# Side-chain swaps in a minibinder against arsenate reductase

The target was arsenate reductase from Campylobacterota.

Target sequence: MNKKILVLCTGNSCRSIIAEALINAHVKGVRAYSAGVRASGVVNPNAKAVLQKAQIWRDEYHSKTIEEIEDIDFDLVITVCDNAKESCPIFKKKSKVIHVGFVDPDGKEIAEFFKIFDEIKSKLLPIIEKEL

Starting binder sequence: MKLEEVRENMLGHSLEDLAEVAEEDPEQLAYQFASMVDSEYLSEEQKEEVEEEGEDIAEDMYERYLAGEEDEEEIKEEFLDALADLVEEVKNQ

Backbone model:
Amino acid sequence: MNKKILVLCTGNSCRSIIAEALINAHVKGVRAYSAGVRASGVVNPNAKAVLQKAQIWRDEYHSKTIEEIEDIDFDLVITVCDNAKESCPIFKKKSKVIHVGFVDPDGKEIAEFFKIFDEIKSKLLPIIEKEL
Amino acid sequence: MKLEEVRENMLGHSLEDLAEVAEEDPEQLAYQFASMVDSEYLSEEQKEEVEEEGEDIAEDMYERYLAGEEDEEEIKEEFLDALADLVEEVKNQ
């Protein structure tokens, strides 16, 4: 019964992990996944810490490539790349795609991760509810 | 994104990466270009029109890649310019 959502970014360590957790925690009737085109293999410790403080971290969240999830049929794919600073991942499998850009907090202090957490929650989640 | 921003964003991909997508699903490549433009600019029906009509544009880029044309940046620029022109044509119909 759940709709399946994929959030894509480059490294799958910050924004898409945070988005996956927020969607799973707050959007009813969906199951969110995340992936990266050049996955780092490591969830950024500040992203994990922000999610733990919000009590929505799950141990199964991990950095992964598109290949690890491409057999799943997604109802919605969301690219979250920063419009001006990085090329958005291309999802090859036929699916509905939307784009909602966010600044990459990687390499920055935890305060930027809290800021991006709030921005994703306030901006992305309403868009998802509209598009499903 | 504005159309010009989408073009610039997609220029950041290598020709090889774009060609790989076009080999597998040229219509999806054109669709993803259209899907990055602001939702108020194109309707879903217009995005599907770009998807359908953009197939030949993506296939032409792929064929130029296979032919080994030397100026890879020119191939990318002409491909993305053609998609941007298509979006404008679809918008103005």

All structures and binding outcomes described here were computed, and none was measured in an experiment.

## Step 1: E72P

E72P left computed binding essentially unchanged. The binder's Glu72, in helix 5, had no lasting contact with the target, and neither did the proline. Proline often disrupts helices but appeared to be tolerated here. The starting design remained the parent, the running best on which each step was built.

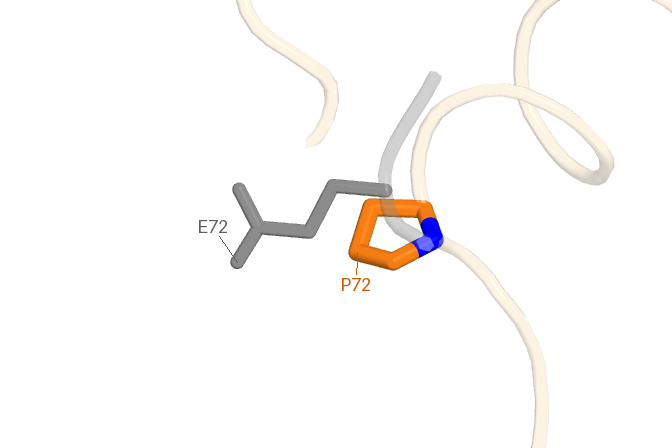
E72P, with the old side chain in gray and the new one in orange; target residues, blue in these close-ups, are too distant to be drawn. Throughout, dashed lines are the polar contacts of just the one model drawn; the text follows the consensus of the predictions, so the two can differ.

## Step 2: Q28F

With Q28F, computed binding went up. In the binder's helix 3, Gln28 had hydrogen-bonded to the backbone of target Phe91 and Lys93. Phe28 instead lay against target Lys92, Lys93, Lys94 and Val97. Lysine is largely hydrocarbon below its charged tip, so this stretch plausibly offered the ring enough nonpolar surface to outweigh the lost bonds. The binder's Gln32 also gained packing with target Phe91, while its Val21 lost touch with target Lys92. This variant became the parent.

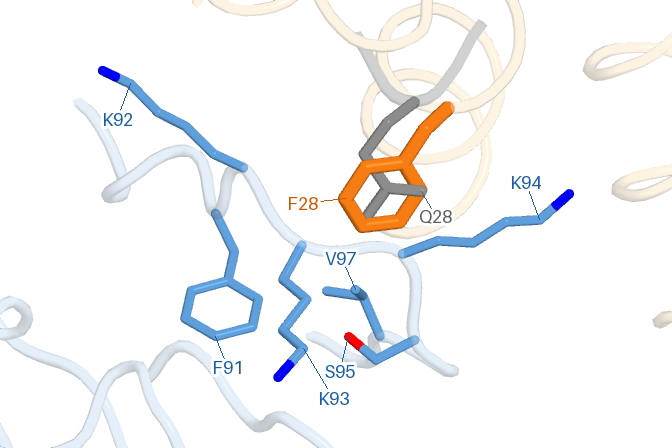
Q28F beside target residues Phe91 to Ser95 and Val97.

## Step 3: H13R and L18V

H13R with L18V sent computed binding sharply down, and the complex could not be modelled reliably. The binder's loop residue His13 had rested against target Ser87 and Ile90 and hydrogen-bonded to the Cys88 backbone, whereas Leu18, in helix 2, only grazed Ile90. Long, flexible arginine may have been unable to reproduce the ring's fit, although a smaller residue at 18 could also have loosened the binder. Neither swap was kept.

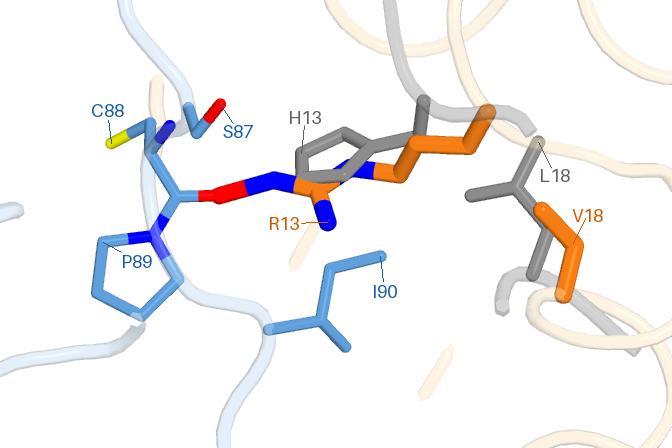
H13R and L18V with target Ser87, Cys88, Pro89 and Ile90.

## Step 4: V6A and E27G

Computed binding rose after V6A and E27G. Position 6, in the binder's helix 1, stayed clear of the target as either residue, and glycine in helix 3 removed Glu27's marginal contact with target Lys94. Elsewhere, the binder's Ser35 and Lys47 gained hydrogen bonds to the target's Val97 backbone, and its Glu44 settled against target Lys96. The benefit therefore seemed indirect and could not be assigned to either swap. Both were carried forward.

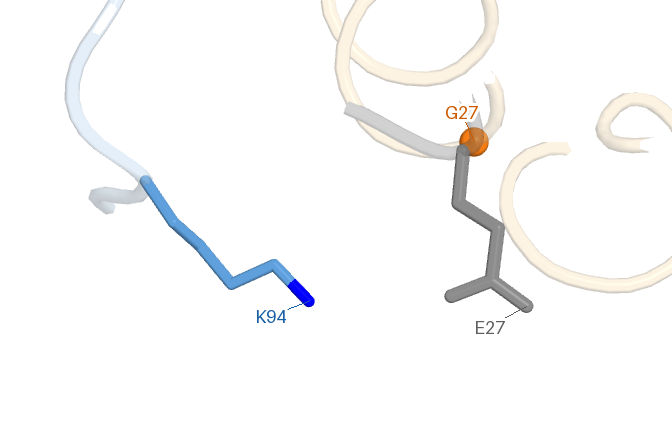
E27G near target Lys94.

## Step 5: N9F and F28V

Combining N9F and F28V caused a large drop in computed binding and left the binder's placement uncertain. From helix 1, Asn9 had hydrogen-bonded to the backbone of target Asn83, Glu86 and Cys88, and its own backbone bonded to target Ser87. A phenyl ring cannot replace those side-chain bonds, and valine would cover less of the target's lysine stretch than Phe28 had. Either change could have been responsible, and the parent was retained.

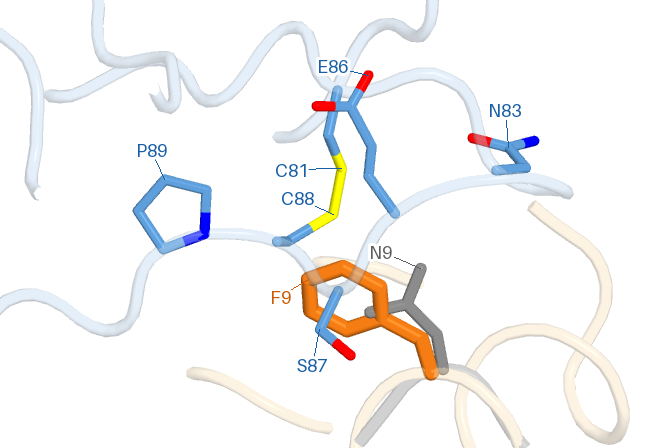
N9F, superposed on the parent's pose, with target Cys81, Asn83 and Glu86 to Pro89.

## Step 6: E5M and E51K

E5M plus E51K lowered computed binding substantially. In the binder's helix 1, Met5 made fuller contact with target Asn83 than Glu5 had, but the binder's Met1 lost its own contact there. In helix 4, Glu51's salt bridge to target Lys94 gave way to two positive charges in close proximity. Repulsion was a likely contributor, though it was not separated from the effect of Met5. The pair was discarded.

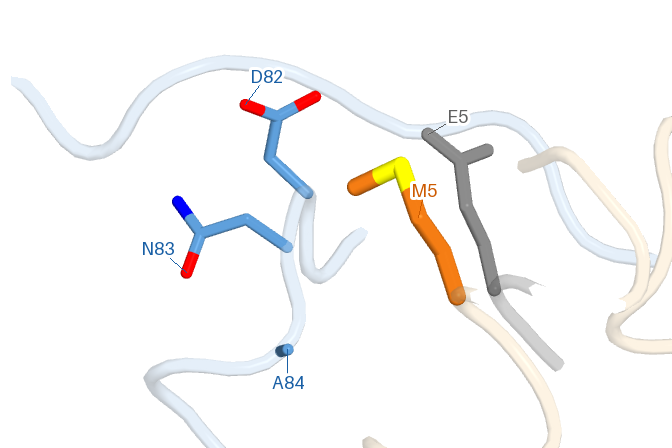
E5M next to target Asp82, Asn83 and Ala84.

## Step 7: E51G and A58S

Under E51G and A58S, both in the binder's helix 4, computed binding went up. Gly51 gave up the salt bridge to target Lys94, and position 58 remained outside the interface. The binder also lost Tyr31's contact with target Lys96 and the bonds from Ser35 and Lys47 to the target's Val97 backbone. These losses did not explain the gain, but the bridge was evidently dispensable, as exposed ion pairs often are. The double variant became the parent.

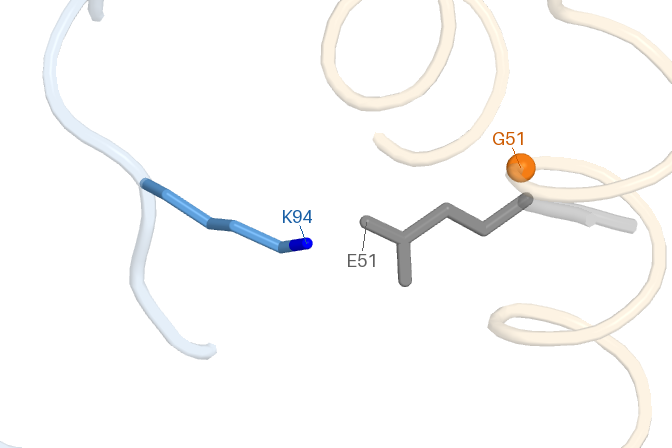
E51G near target Lys94.

## Step 8: A67S

A67S made no appreciable difference to computed binding. Neither alanine nor serine at this position in the binder's helix 4 engaged the target, so the added hydroxyl had no partner across the interface. The swap was not adopted.

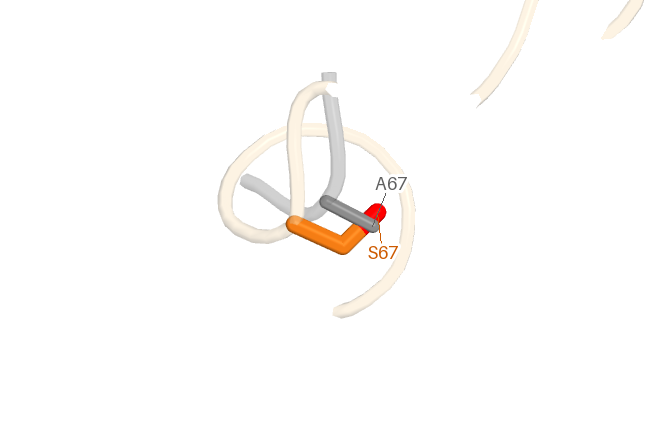
A67S, with no target residue near enough to be drawn.

## Step 9: G51E and E53K

Computed binding went down with G51E and E53K. In the binder's helix 4, Glu51 restored the salt bridge to target Lys94, while position 53 made no contact with either charge. The binder's Ser35 regained its bond to the target's Val97 backbone, but Leu29 came away from target Ile90 and Glu44 from target Lys96. That lost packing may have outweighed the recovered polar contacts, though the two swaps could not be told apart. The parent stayed as it was.

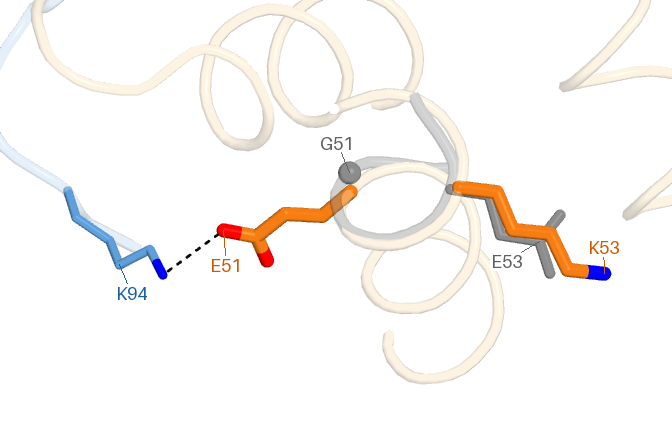
G51E and E53K, shown with target Lys94.

## Step 10: E24Q and S35N

A steep fall in computed binding followed E24Q and S35N. Position 24, in the binder's helix 2, only brushed target Lys92 before and after losing its charge. In helix 3, Asn35 kept Ser35's contact with target Val97 and added a hydrogen bond to its backbone. However, the binder's Met1 left target His99, and its Asn9 traded contacts with target Ser87 for packing against Ala84 and Cys88. The new bond may have come at the cost of helix 1's seating. Both swaps were dropped.

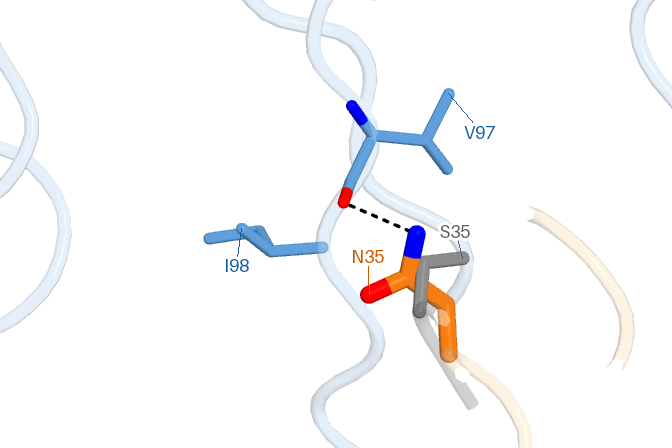
S35N alongside target Val97 and Ile98.

## Step 11: V21I and S35M

V21I together with S35M drove computed binding far down. Both larger side chains reached more of the target: Ile21, in helix 2, added Lys92 to its contact with Ile90, and Met35 added Ile98 to Val97. The binder's Asp25 also formed a salt bridge with target Lys94. Yet its Leu29 and Glu44 lost hold of target Ile90 and Lys96, respectively, suggesting that added bulk had displaced neighboring contacts. The variant was set aside.

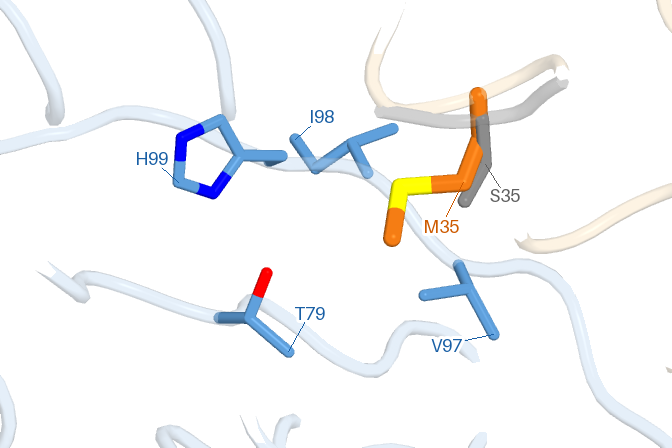
S35M with target Thr79, Val97, Ile98 and His99.

## Step 12: F28Q and Y31F

F28Q and Y31F, both in the binder's helix 3, brought computed binding down markedly. Gln28 hydrogen-bonded to the backbone of target Lys93 and Ser95 and still touched Lys93 and Lys94, but lacked the ring's contacts with Lys92 and Val97. Phe31 remained against target Val97 but, having no hydroxyl, lost Tyr31's hydrogen bond to that backbone. The result agreed with the preference for Phe28 in step 2, while the hydroxyl's share remained unknown. Neither swap was retained.

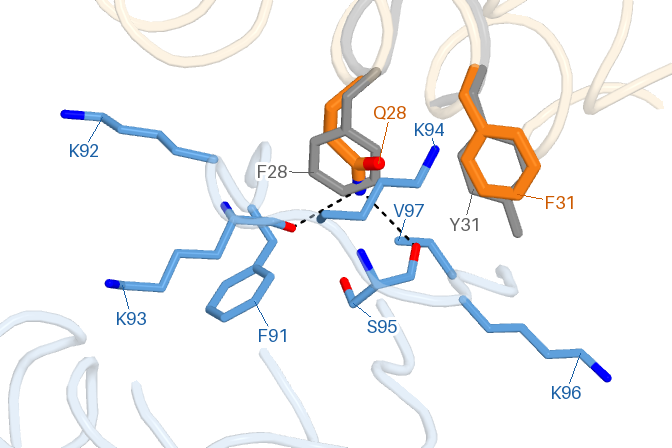
F28Q and Y31F along target residues Phe91 to Val97.

## Step 13: Q32W

On its own, Q32W produced a large decrease in computed binding. Gln32, in the binder's helix 3, had lain against target Phe91 and hydrogen-bonded to its backbone. The binder now docked differently, with Trp32 meeting target Phe114, Lys115 and Asp118 and hydrogen-bonding to the last. The binder's Asn9 lost its links to target Ser87 and Cys88. The bulky indole was probably incompatible with the original arrangement, and Gln32 was kept.

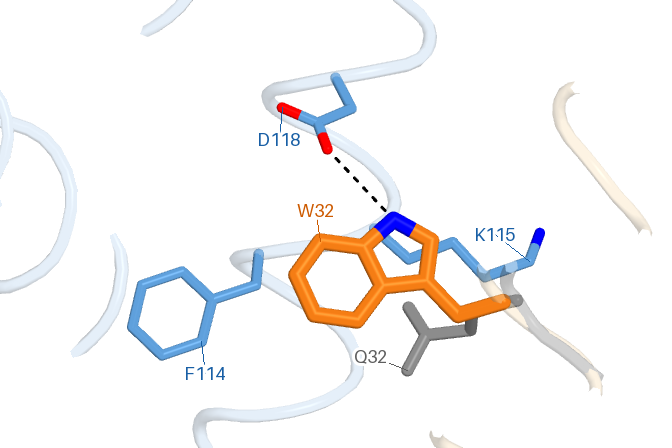
Q32W with target Phe114, Lys115 and Asp118, the parent being superposed on the variant's pose.

## Step 14: Q32F and E44G

Computed binding fell heavily with Q32F and E44G, and no dependable binding mode emerged. Phenylalanine could not supply the side-chain hydrogen bond from the binder's Gln32 to target Phe91. Glycine removed the side chain that had reached target Lys96 and may also have destabilized helix 4. Step 13 made the aromatic at 32 a reasonable suspect, without clearing Gly44. The parent was unchanged.

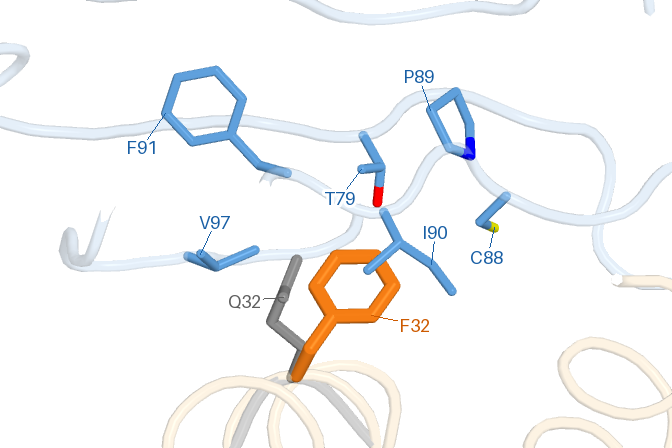
Q32F, overlaid on the parent's pose, with target Thr79, Cys88 to Phe91 and Val97.

## Step 15: F28T and S35N

The pairing of F28T and S35N took computed binding far below the parent's, with no trustworthy model of the complex. Threonine is short and branched and would hardly span target Lys92 to Lys94 and Val97 as the binder's Phe28 had. Asn35 had already accompanied a large loss in step 10, so both helix 3 swaps were suspect. Neither was carried forward.

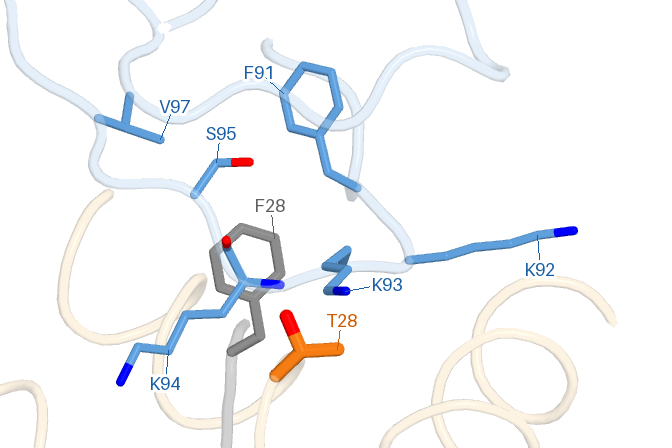
F28T near target residues Phe91 to Ser95 and Val97.

## Step 16: V21A and E44D

After V21A and E44D, computed binding was much lower. Each swap shortened a binder side chain. Ala21 scarcely reached target Ile90, against which valine had fitted, and Asp44 lost glutamate's contact with target Lys96 despite carrying the same charge. Reach appeared to matter at one or both sites, and the parent was retained.

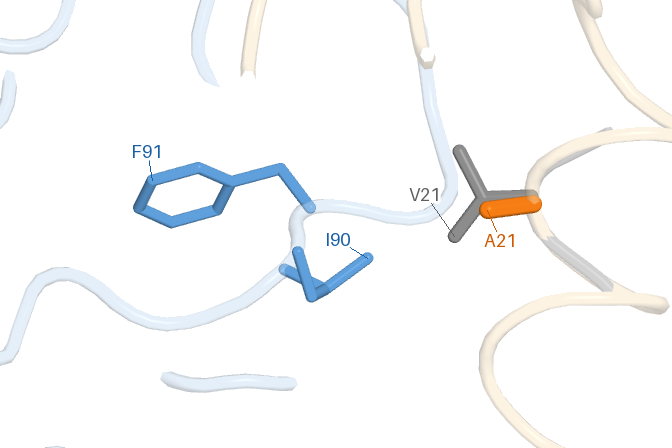
V21A with target Ile90 and Phe91, the parent being superposed on the variant's pose.

## Step 17: N9Y

N9Y alone pushed computed binding steeply down and left no credible docked structure. The small amide of the binder's Asn9 can both donate and accept hydrogen bonds, which suited the backbone of the target's Asn83 to Cys88 loop. Tyrosine's polar group sits beyond a large ring and presumably could not fit the same site. This also suggested that Phe9 could have sufficed for the loss in step 5. Asn9 was kept.

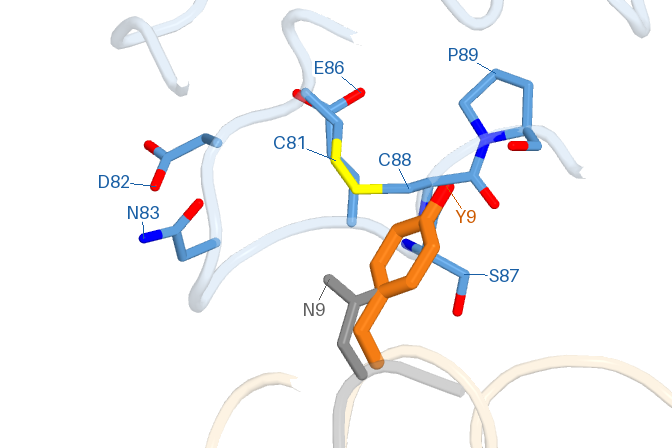
N9Y, overlaid on the parent's pose, with target Cys81 to Asn83 and Glu86 to Pro89.

## Step 18: H13F and Q32W

H13F combined with Q32W gave a large decline in computed binding. The binder's Phe13 touched target Ile90 but lacked histidine's contact with Ser87 and its bond to the Cys88 backbone. Trp32 nestled among target Thr79, Pro89, Ile90, Phe91 and Val97, without glutamine's hydrogen bond. The binder changed position, and its Asn9 lost bonds to target Asn83 and Cys88. Broader nonpolar contact apparently did not compensate for the disrupted polar network. The pair was not adopted.

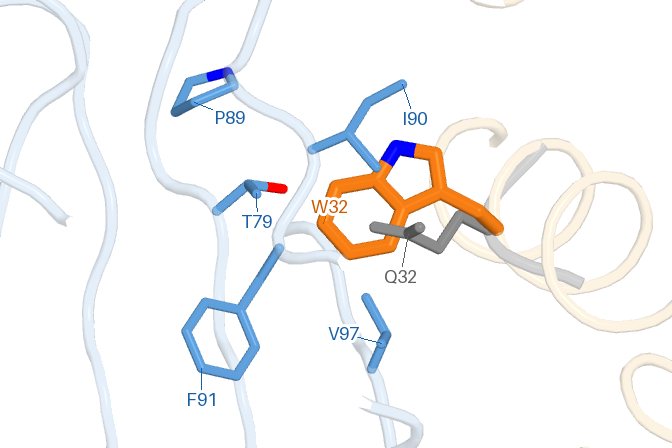
Q32W with target Thr79, Pro89, Ile90, Phe91 and Val97.

## Step 19: H13F and S35F

With H13F and S35F, computed binding dropped sharply and the binder could not be placed with confidence. Phe13 lacked the ring nitrogens needed to hydrogen-bond to target Cys88, and Phe35 put a bulky ring where serine had sat against target Val97. Lost bonding, crowding or both may have been the cause. Neither swap was kept.

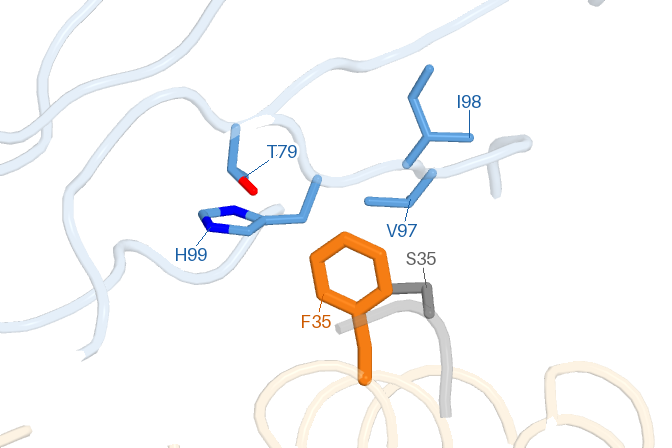
S35F with target Thr79, Val97, Ile98 and His99.

## The resulting design

The best design was the parent established in step 7, carrying V6A, E27G, Q28F, E51G and A58S. Its computed binding was far above that of the starting design, and its interface was predicted with confidence.

Final binder sequence: MKLEEARENMLGHSLEDLAEVAEEDPGFLAYQFASMVDSEYLSEEQKEEVGEEGEDISEDMYERYLAGEEDEEEIKEEFLDALADLVEEVKNQ

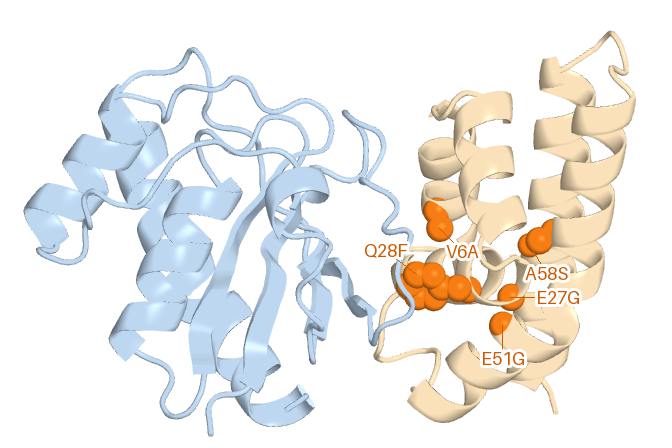
The final complex, with the target in pale blue, the binder in pale orange and the side chains that differ from the start as orange spheres.

## What the predictions favor against this target

The predictions favored compact polar side chains that hydrogen-bond to the target's loop backbone: the binder's Asn9 to Asn83, Glu86 and Cys88, His13 to Cys88, and Gln32 to Phe91. Single swaps directly supported Asn9 and Gln32, whereas His13 was only changed in pairs. An aromatic ring was favored at binder position 28, where phenylalanine covered target Lys92 to Lys94 and Val97 and gave the only gain traceable to one swap.

Around these positions, the favored model had the binder's Val21 and Leu29 against target Ile90, Met36 against Cys88, and Met1 against Asn83 and His99. The binder's Tyr31 and small Ser35 met target Val97, with the tyrosine also bonding to its backbone. The binder's Glu20 formed a salt bridge with target Lys92, and its Glu44 reached target Lys96, but a bridge to target Lys94 was unnecessary.

The predictions argued against large aromatics at binder positions 9 and 32. Less certainly, because the swaps were paired, they disfavored replacing His13, shrinking Phe28, enlarging Ser35, resizing Val21, shortening Glu44, removing Tyr31's hydroxyl or placing a positive charge near target Lys94. They favored preserving the loop's hydrogen bonds and the close fit around them over simply adding contacts.